Editing a helical minibinder against GABARAPL2

The target is gamma-aminobutyric acid receptor-associated protein-like 2 (GABARAPL2), a ubiquitin-like protein of the ATG8 autophagy family. Its site combines nonpolar and charged side chains and faces two helices of a 68-residue minibinder.

Target sequence: GRTQVAGGGGPGAREPAHGQARPSVRCVSPTEHRCVESAKIRAKYPDRVPVIVEKVSGSQIVDIDKRKYLVPSDITVAQFMWIIRKRIQLPSEKAIFLFVDKTVPQSSLTMGQLYEKEKDEDGFLYVAYSGENTFGF

Starting binder sequence: GEEERREQQRMNEAFMRELFEDYRRDVRRGASERERREFREMLEQLMQMFVEKGQLLESVREEFLRAQ

Binder helix 1 runs from target residues Y45, D47 and R48, past P72 and I83, to K86, R87 and Q89. Helix 2 returns along the target's S92, W82, I75 and D74. All structures and binding outcomes here come from computational prediction, and none has been measured. Each mutant is compared with the parent sequence, meaning the best design up to that point.

1. Q8V, in helix 1, is predicted to stabilize the complex. Both glutamine and valine rest against D47 in a target loop, so the contacts do not explain the gain. A compact side chain may simply give up less freedom on binding. Q8V is carried forward.

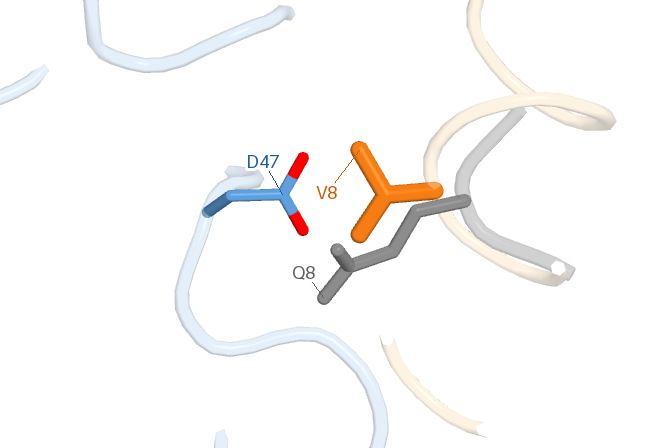
Q8V beside target D47, with the old side chain in gray, the new one in orange and target residues in blue. Dashes in these pictures mark polar contacts in a single prediction; the text goes by what most predictions agree on, which may be fewer bonds.

2. M49V/F50W, in helix 2, is predicted to destabilize the complex strongly. Binder M49 lies against target D74, which valine hardly reaches. Tryptophan keeps the phenylalanine's contact with target P72 and adds a hydrogen bond to D74, but binder M42 loses touch with target W82. Either the shorter reach or the bulkier ring could be responsible, and neither edit is kept.

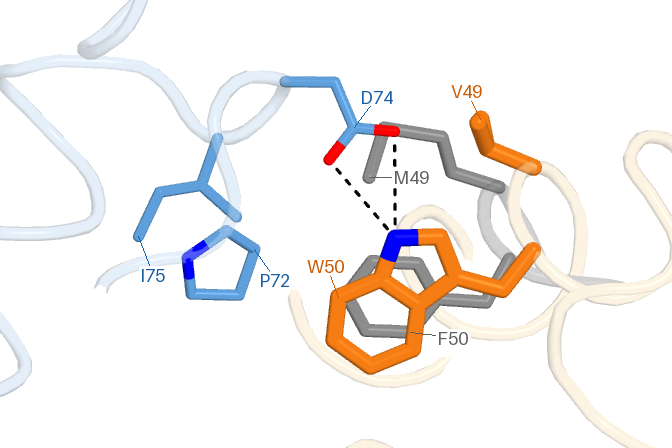
M49V/F50W with target P72, D74 and I75.

3. F15L/M42V brings a large predicted loss of stability. In helix 1, F15 sits against target P72 and I83, whereas leucine finds no lasting partner. In helix 2, valine still meets target W82, as methionine does. The missing aromatic ring is the likelier cause, although the edits are not separated. New salt bridges elsewhere fail to compensate, and the parent sequence stays.

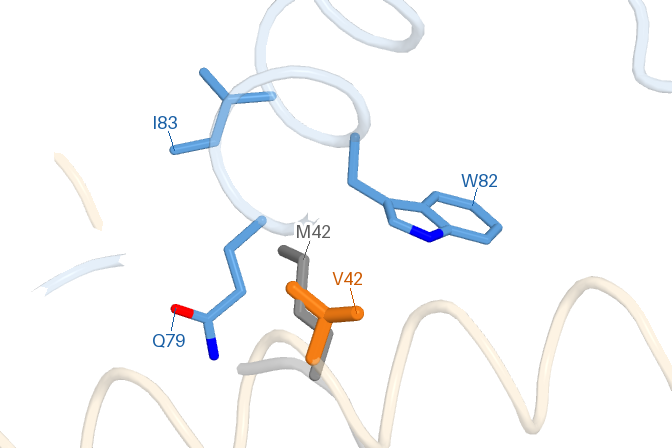
M42V near target Q79, W82 and I83.

4. With M11W/R34Y, the complex is predicted to be much less stable. Binder M11, in helix 1, lies against target Y45 and R48; tryptophan keeps R48 but trades Y45 for L70. Binder position 34 has no persistent target contact with either side chain. This suggests a poor fit for the large indole, without excluding an indirect effect of R34Y. Both edits are dropped.

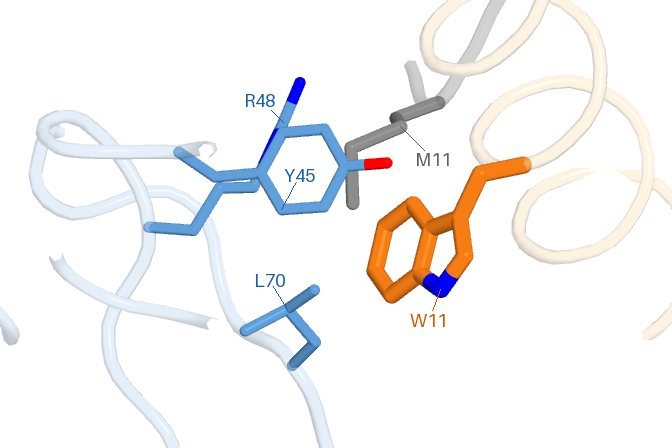
M11W among target Y45, R48 and L70.

5. K53N is predicted to destabilize the complex greatly. This helix 2 lysine forms a salt bridge with D74 in a target loop, while the shorter, neutral asparagine only grazes it. Reach and positive charge both plausibly matter here, and the binder keeps K53.

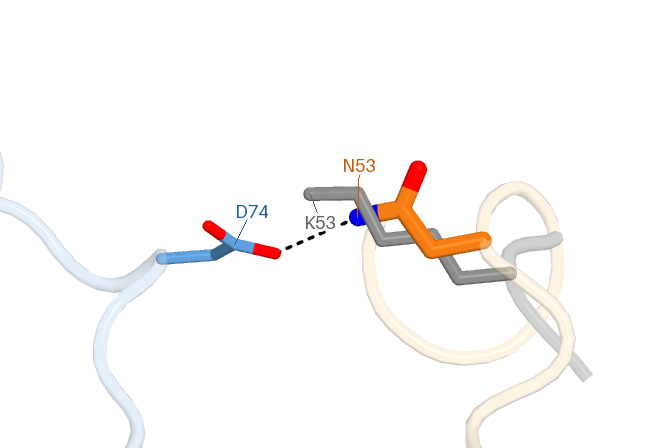
K53N opposite target D74.

6. For F15V/E18L, the prediction is severe destabilization. In the parent sequence, F15 touches target P72 and I83, and E18 forms salt bridges with target K66 and R87. The mutant cannot be placed reliably on the target, so its contacts are unknown. Removing a ring and a charge together may leave helix 1 poorly anchored. The mutant is set aside.

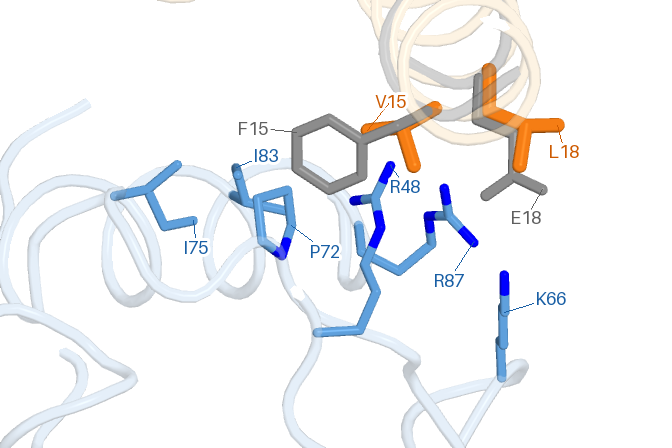
F15V/E18L laid onto the parent sequence's pose, with target R48, K66, P72, I75, I83 and R87.

7. L46I, in helix 2, is predicted to stabilize the complex. Leucine touches target I75 and Q79, whereas isoleucine retains only Q79, and binder F15 loses contact with target I83. These losses do not account for an improvement; branching close to the backbone may suit the available space. L46I joins Q8V in the parent sequence.

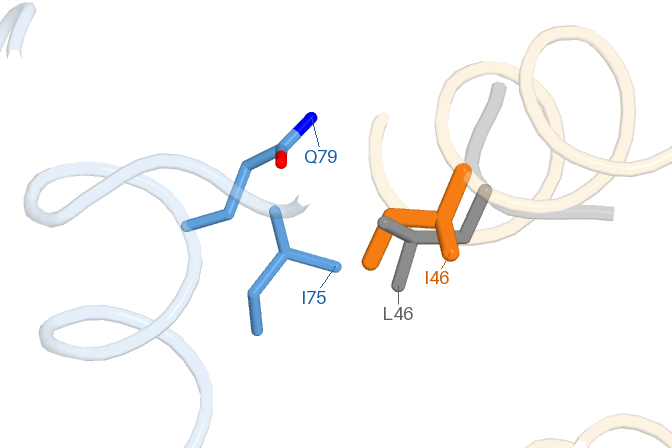
L46I beside target I75 and Q79.

8. E35I leaves predicted stability about the same. The helix 2 glutamate hydrogen bonds to target S92. Isoleucine cannot make that bond, but it stays against S92 and also reaches target W82, while binder F15 regains target I83. Nonpolar contact may offset the lost polar one. The edit is not adopted.

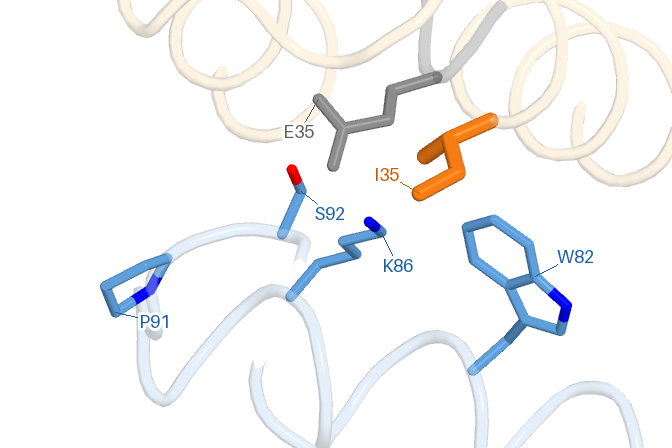
E35I with target W82, K86, P91 and S92.

9. I46V is predicted neither to stabilize nor to destabilize the complex appreciably. Valine meets target Q79 just as isoleucine does, and gains elsewhere, including a salt bridge from binder E35 to target K86, bring no net benefit. Both side chains are nonpolar and beta-branched, which may make them interchangeable here. The binder retains I46.

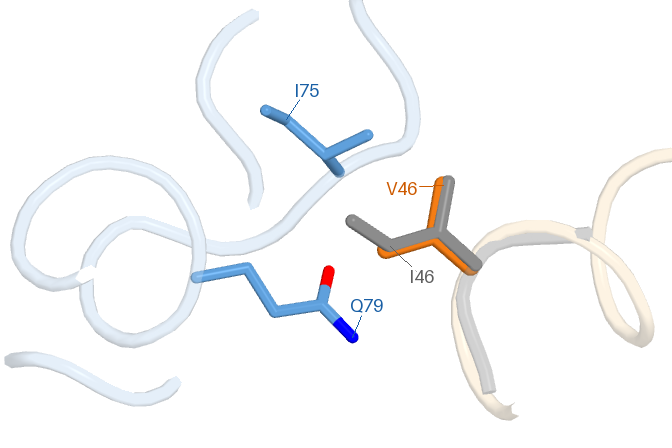
I46V next to target I75 and Q79.

10. N12F, in helix 1, is predicted to destabilize the complex sharply. Asparagine hydrogen bonds to R48 on a target strand. Phenylalanine gives up that bond and leans on target D47 and P72, while binder V8 loses its own contact with D47. A large ring seems a poor substitute for a small polar group here, and N12 stays.

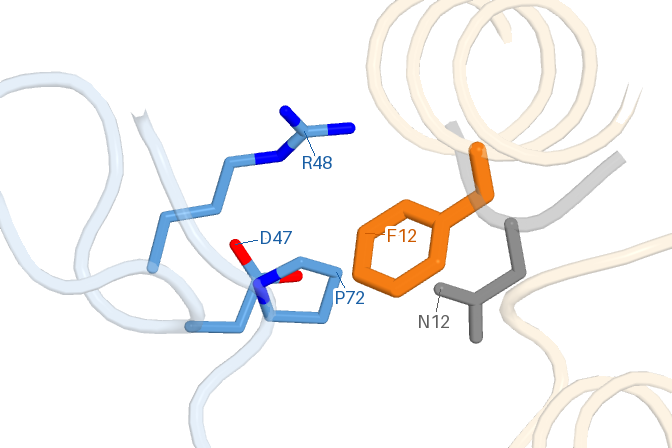
N12F among target D47, R48 and P72.

11. M11E lowers the predicted stability of the complex. Glutamate still touches target Y45, but a backbone hydrogen bond replaces methionine's close packing with target R48. A flexible, nonpolar chain probably covers the tyrosine ring and arginine stem better than a carboxylate does. The parent sequence is unchanged.

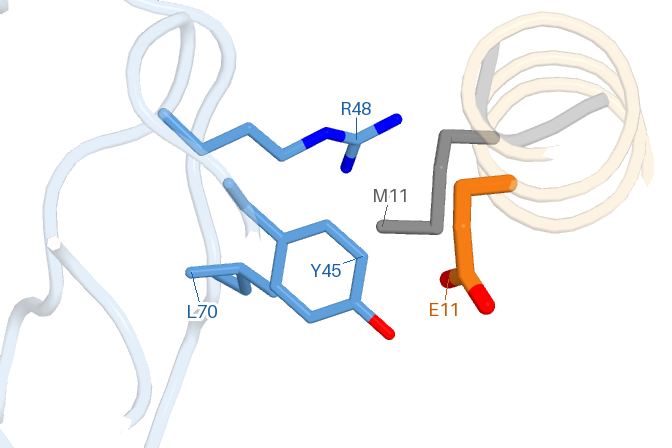
M11E with target Y45, R48 and L70.

12. N12E is predicted to destabilize the complex. The hydrogen bond to target R48 becomes a salt bridge, yet binder V8 again loses target D47. Both larger replacements at position 12 share that loss, suggesting that they disturb the seating of helix 1. A new charge pair need not improve an interface, and this edit is discarded.

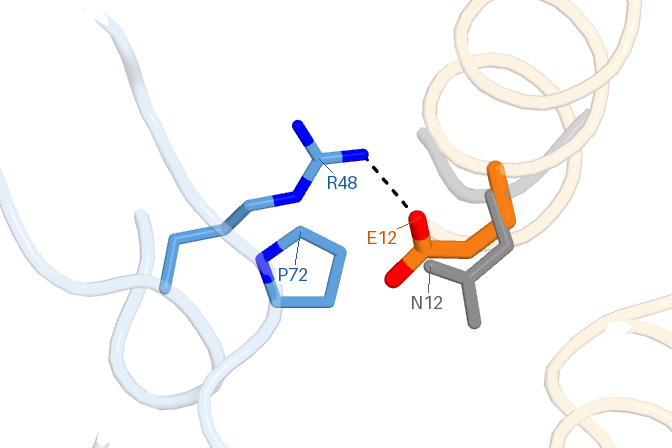
N12E near target R48 and P72.

13. L19I/F39D is predicted to stabilize the complex. In helix 1, isoleucine keeps leucine's contact with target I83 and adds W82. In helix 2, F39 rests against target K86; aspartate preserves that contact, forms a salt bridge with the lysine, and both touches and hydrogen bonds to target W82. Binder E38 meanwhile loses contact with that tryptophan. A carboxylate plausibly suits the neighboring amine and indole NH, but neither edit can take sole credit. Both enter the parent sequence.

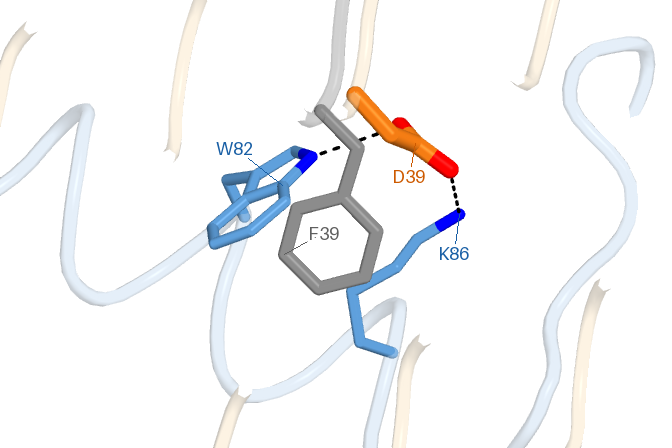
F39D beside target W82 and K86.

14. I46N produces a large predicted destabilization. In the current parent sequence, I46 nestles among target I75, Q79 and W82, all of which asparagine merely brushes. Since the smaller valine is tolerated in mutant 9, polarity is a likelier problem than size. Isoleucine is kept.

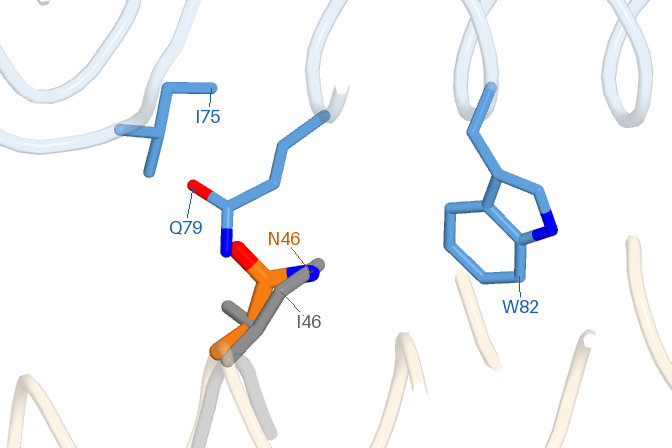
I46N among target I75, Q79 and W82.

15. With E18D, predicted stability is essentially unchanged. The shorter acid in helix 1 holds the salt bridge to target K66 but loses the one to R87. The latter therefore appears dispensable while the K66 pairing survives. The parent sequence keeps E18.

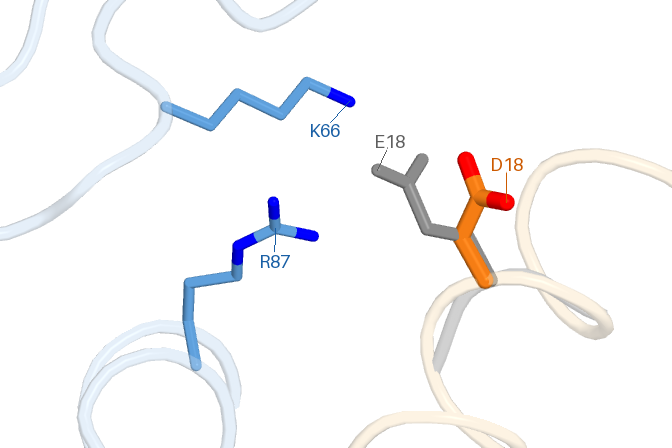
E18D facing target K66 and R87.

16. F15I/D22E, in helix 1, is predicted to destabilize the complex heavily. Binder F15 now spans target P72, I75 and I83, whereas isoleucine only skims R48. At binder position 22, the longer acid stays on target K86 but shifts from R87 to Q89. Salt bridges from binder E18 to target K66 and from binder E35 to target K86 also disappear. Loss of the ring is again a suspect, though D22E may contribute, and neither edit is retained.

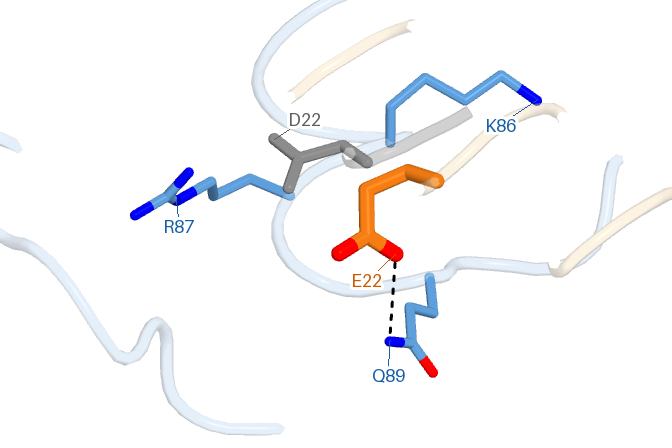
D22E with target K86, R87 and Q89.

17. F50V makes the predicted complex far less stable. The helix 2 ring covers target P72 and I75, while valine keeps no regular contact with the target. Binder M49 picks up target I75 and binder I46 picks up target I83, without making up the difference. This single edit suggests that the patch needs the ring's reach and surface, so F50 stays.

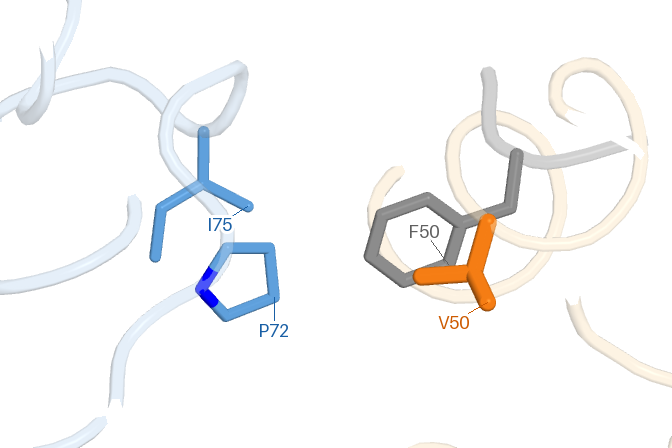
F50V opposite target P72 and I75.

18. L43Q has little effect on predicted stability. Leucine and glutamine both lie against target W82 from helix 2. Glutamine's methylene groups may supply enough contact at a position that tolerates a polar tip. The edit is not carried forward.

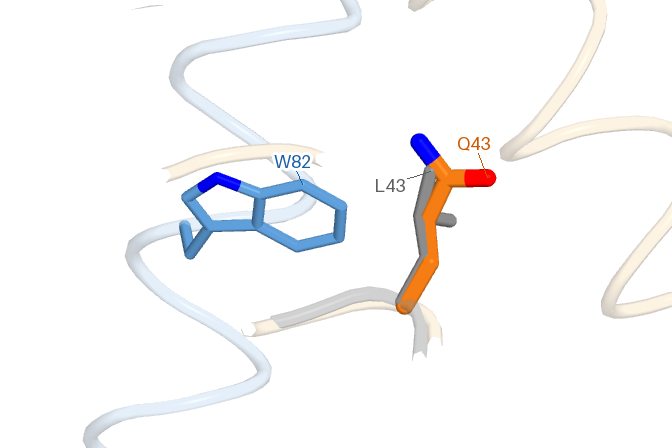
L43Q beside target W82.

19. V8R/D39E is predicted to destabilize the complex. Arginine keeps valine's contact with target D47 and adds a salt bridge to it. Glutamate still touches target W82 and pairs with K86, but lacks aspartate's hydrogen bond to W82. Binder I46 also loses target W82, and binder E35 its salt bridge to target K86. The longer acid may upset this cluster, although V8R could share the blame. The parent sequence stands.

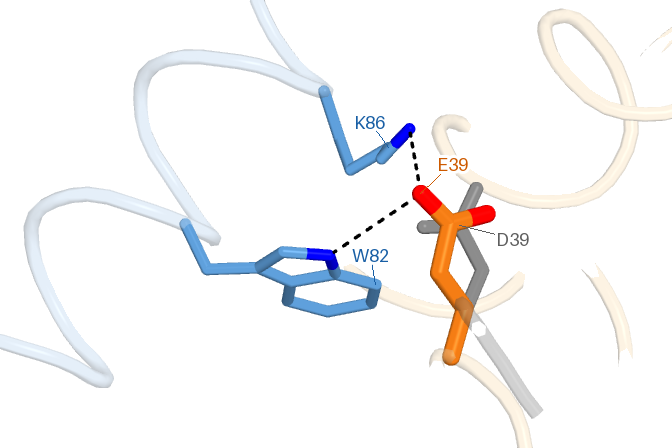
D39E near target W82 and K86.

The best design overall is Q8V/L19I/F39D/L46I. It is predicted to form a far more stable complex than the starting binder, and its interface is modelled with confidence.

Final binder sequence: GEEERREVQRMNEAFMREIFEDYRRDVRRGASERERREDREMLEQIMQMFVEKGQLLESVREEFLRAQ

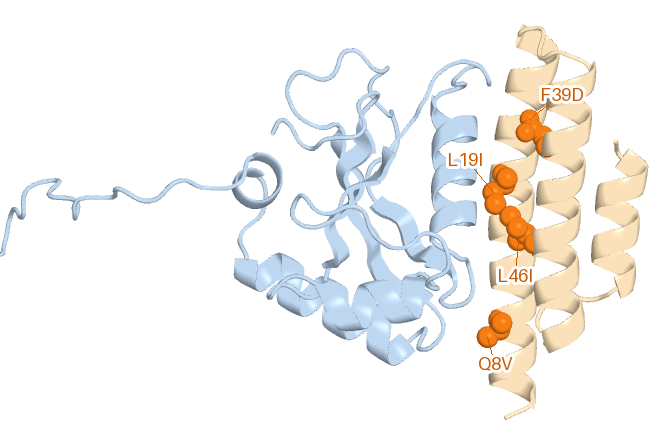
The whole final complex, with the target in pale blue, the binder in pale orange and side chains that differ from the start as orange spheres.

Against this target, the predictions favor a nonpolar center with closely matched shapes. Phenylalanines at binder positions 15 and 50 cover target P72 and I75, with F15 extending to I83. The evidence is direct for F50, while F15 is only ever replaced alongside another edit. Binder position 46 does best with a beta-branched hydrophobe, isoleucine or valine, near target I75, Q79 and W82. At the target's Y45, D47 and R48, the favored binder residues are a compact valine at 8, a flexible methionine at 11 and a small hydrogen-bonding asparagine at 12.

Around that center, the predictions favor well-placed charges: binder K53 for target D74, either acid at binder position 18 for target K66, and binder D39, introduced together with I19, for target W82 and K86. Binder positions 35 and 43 each tolerate the change in polarity tried there. The edits to avoid are those that shrink the aromatic anchors, put a polar group at 46, remove the lysine at 53, or place bulky rings or acids at 11 and 12. An extra salt bridge or hydrogen bond is not expected to be enough when the neighboring packing suffers.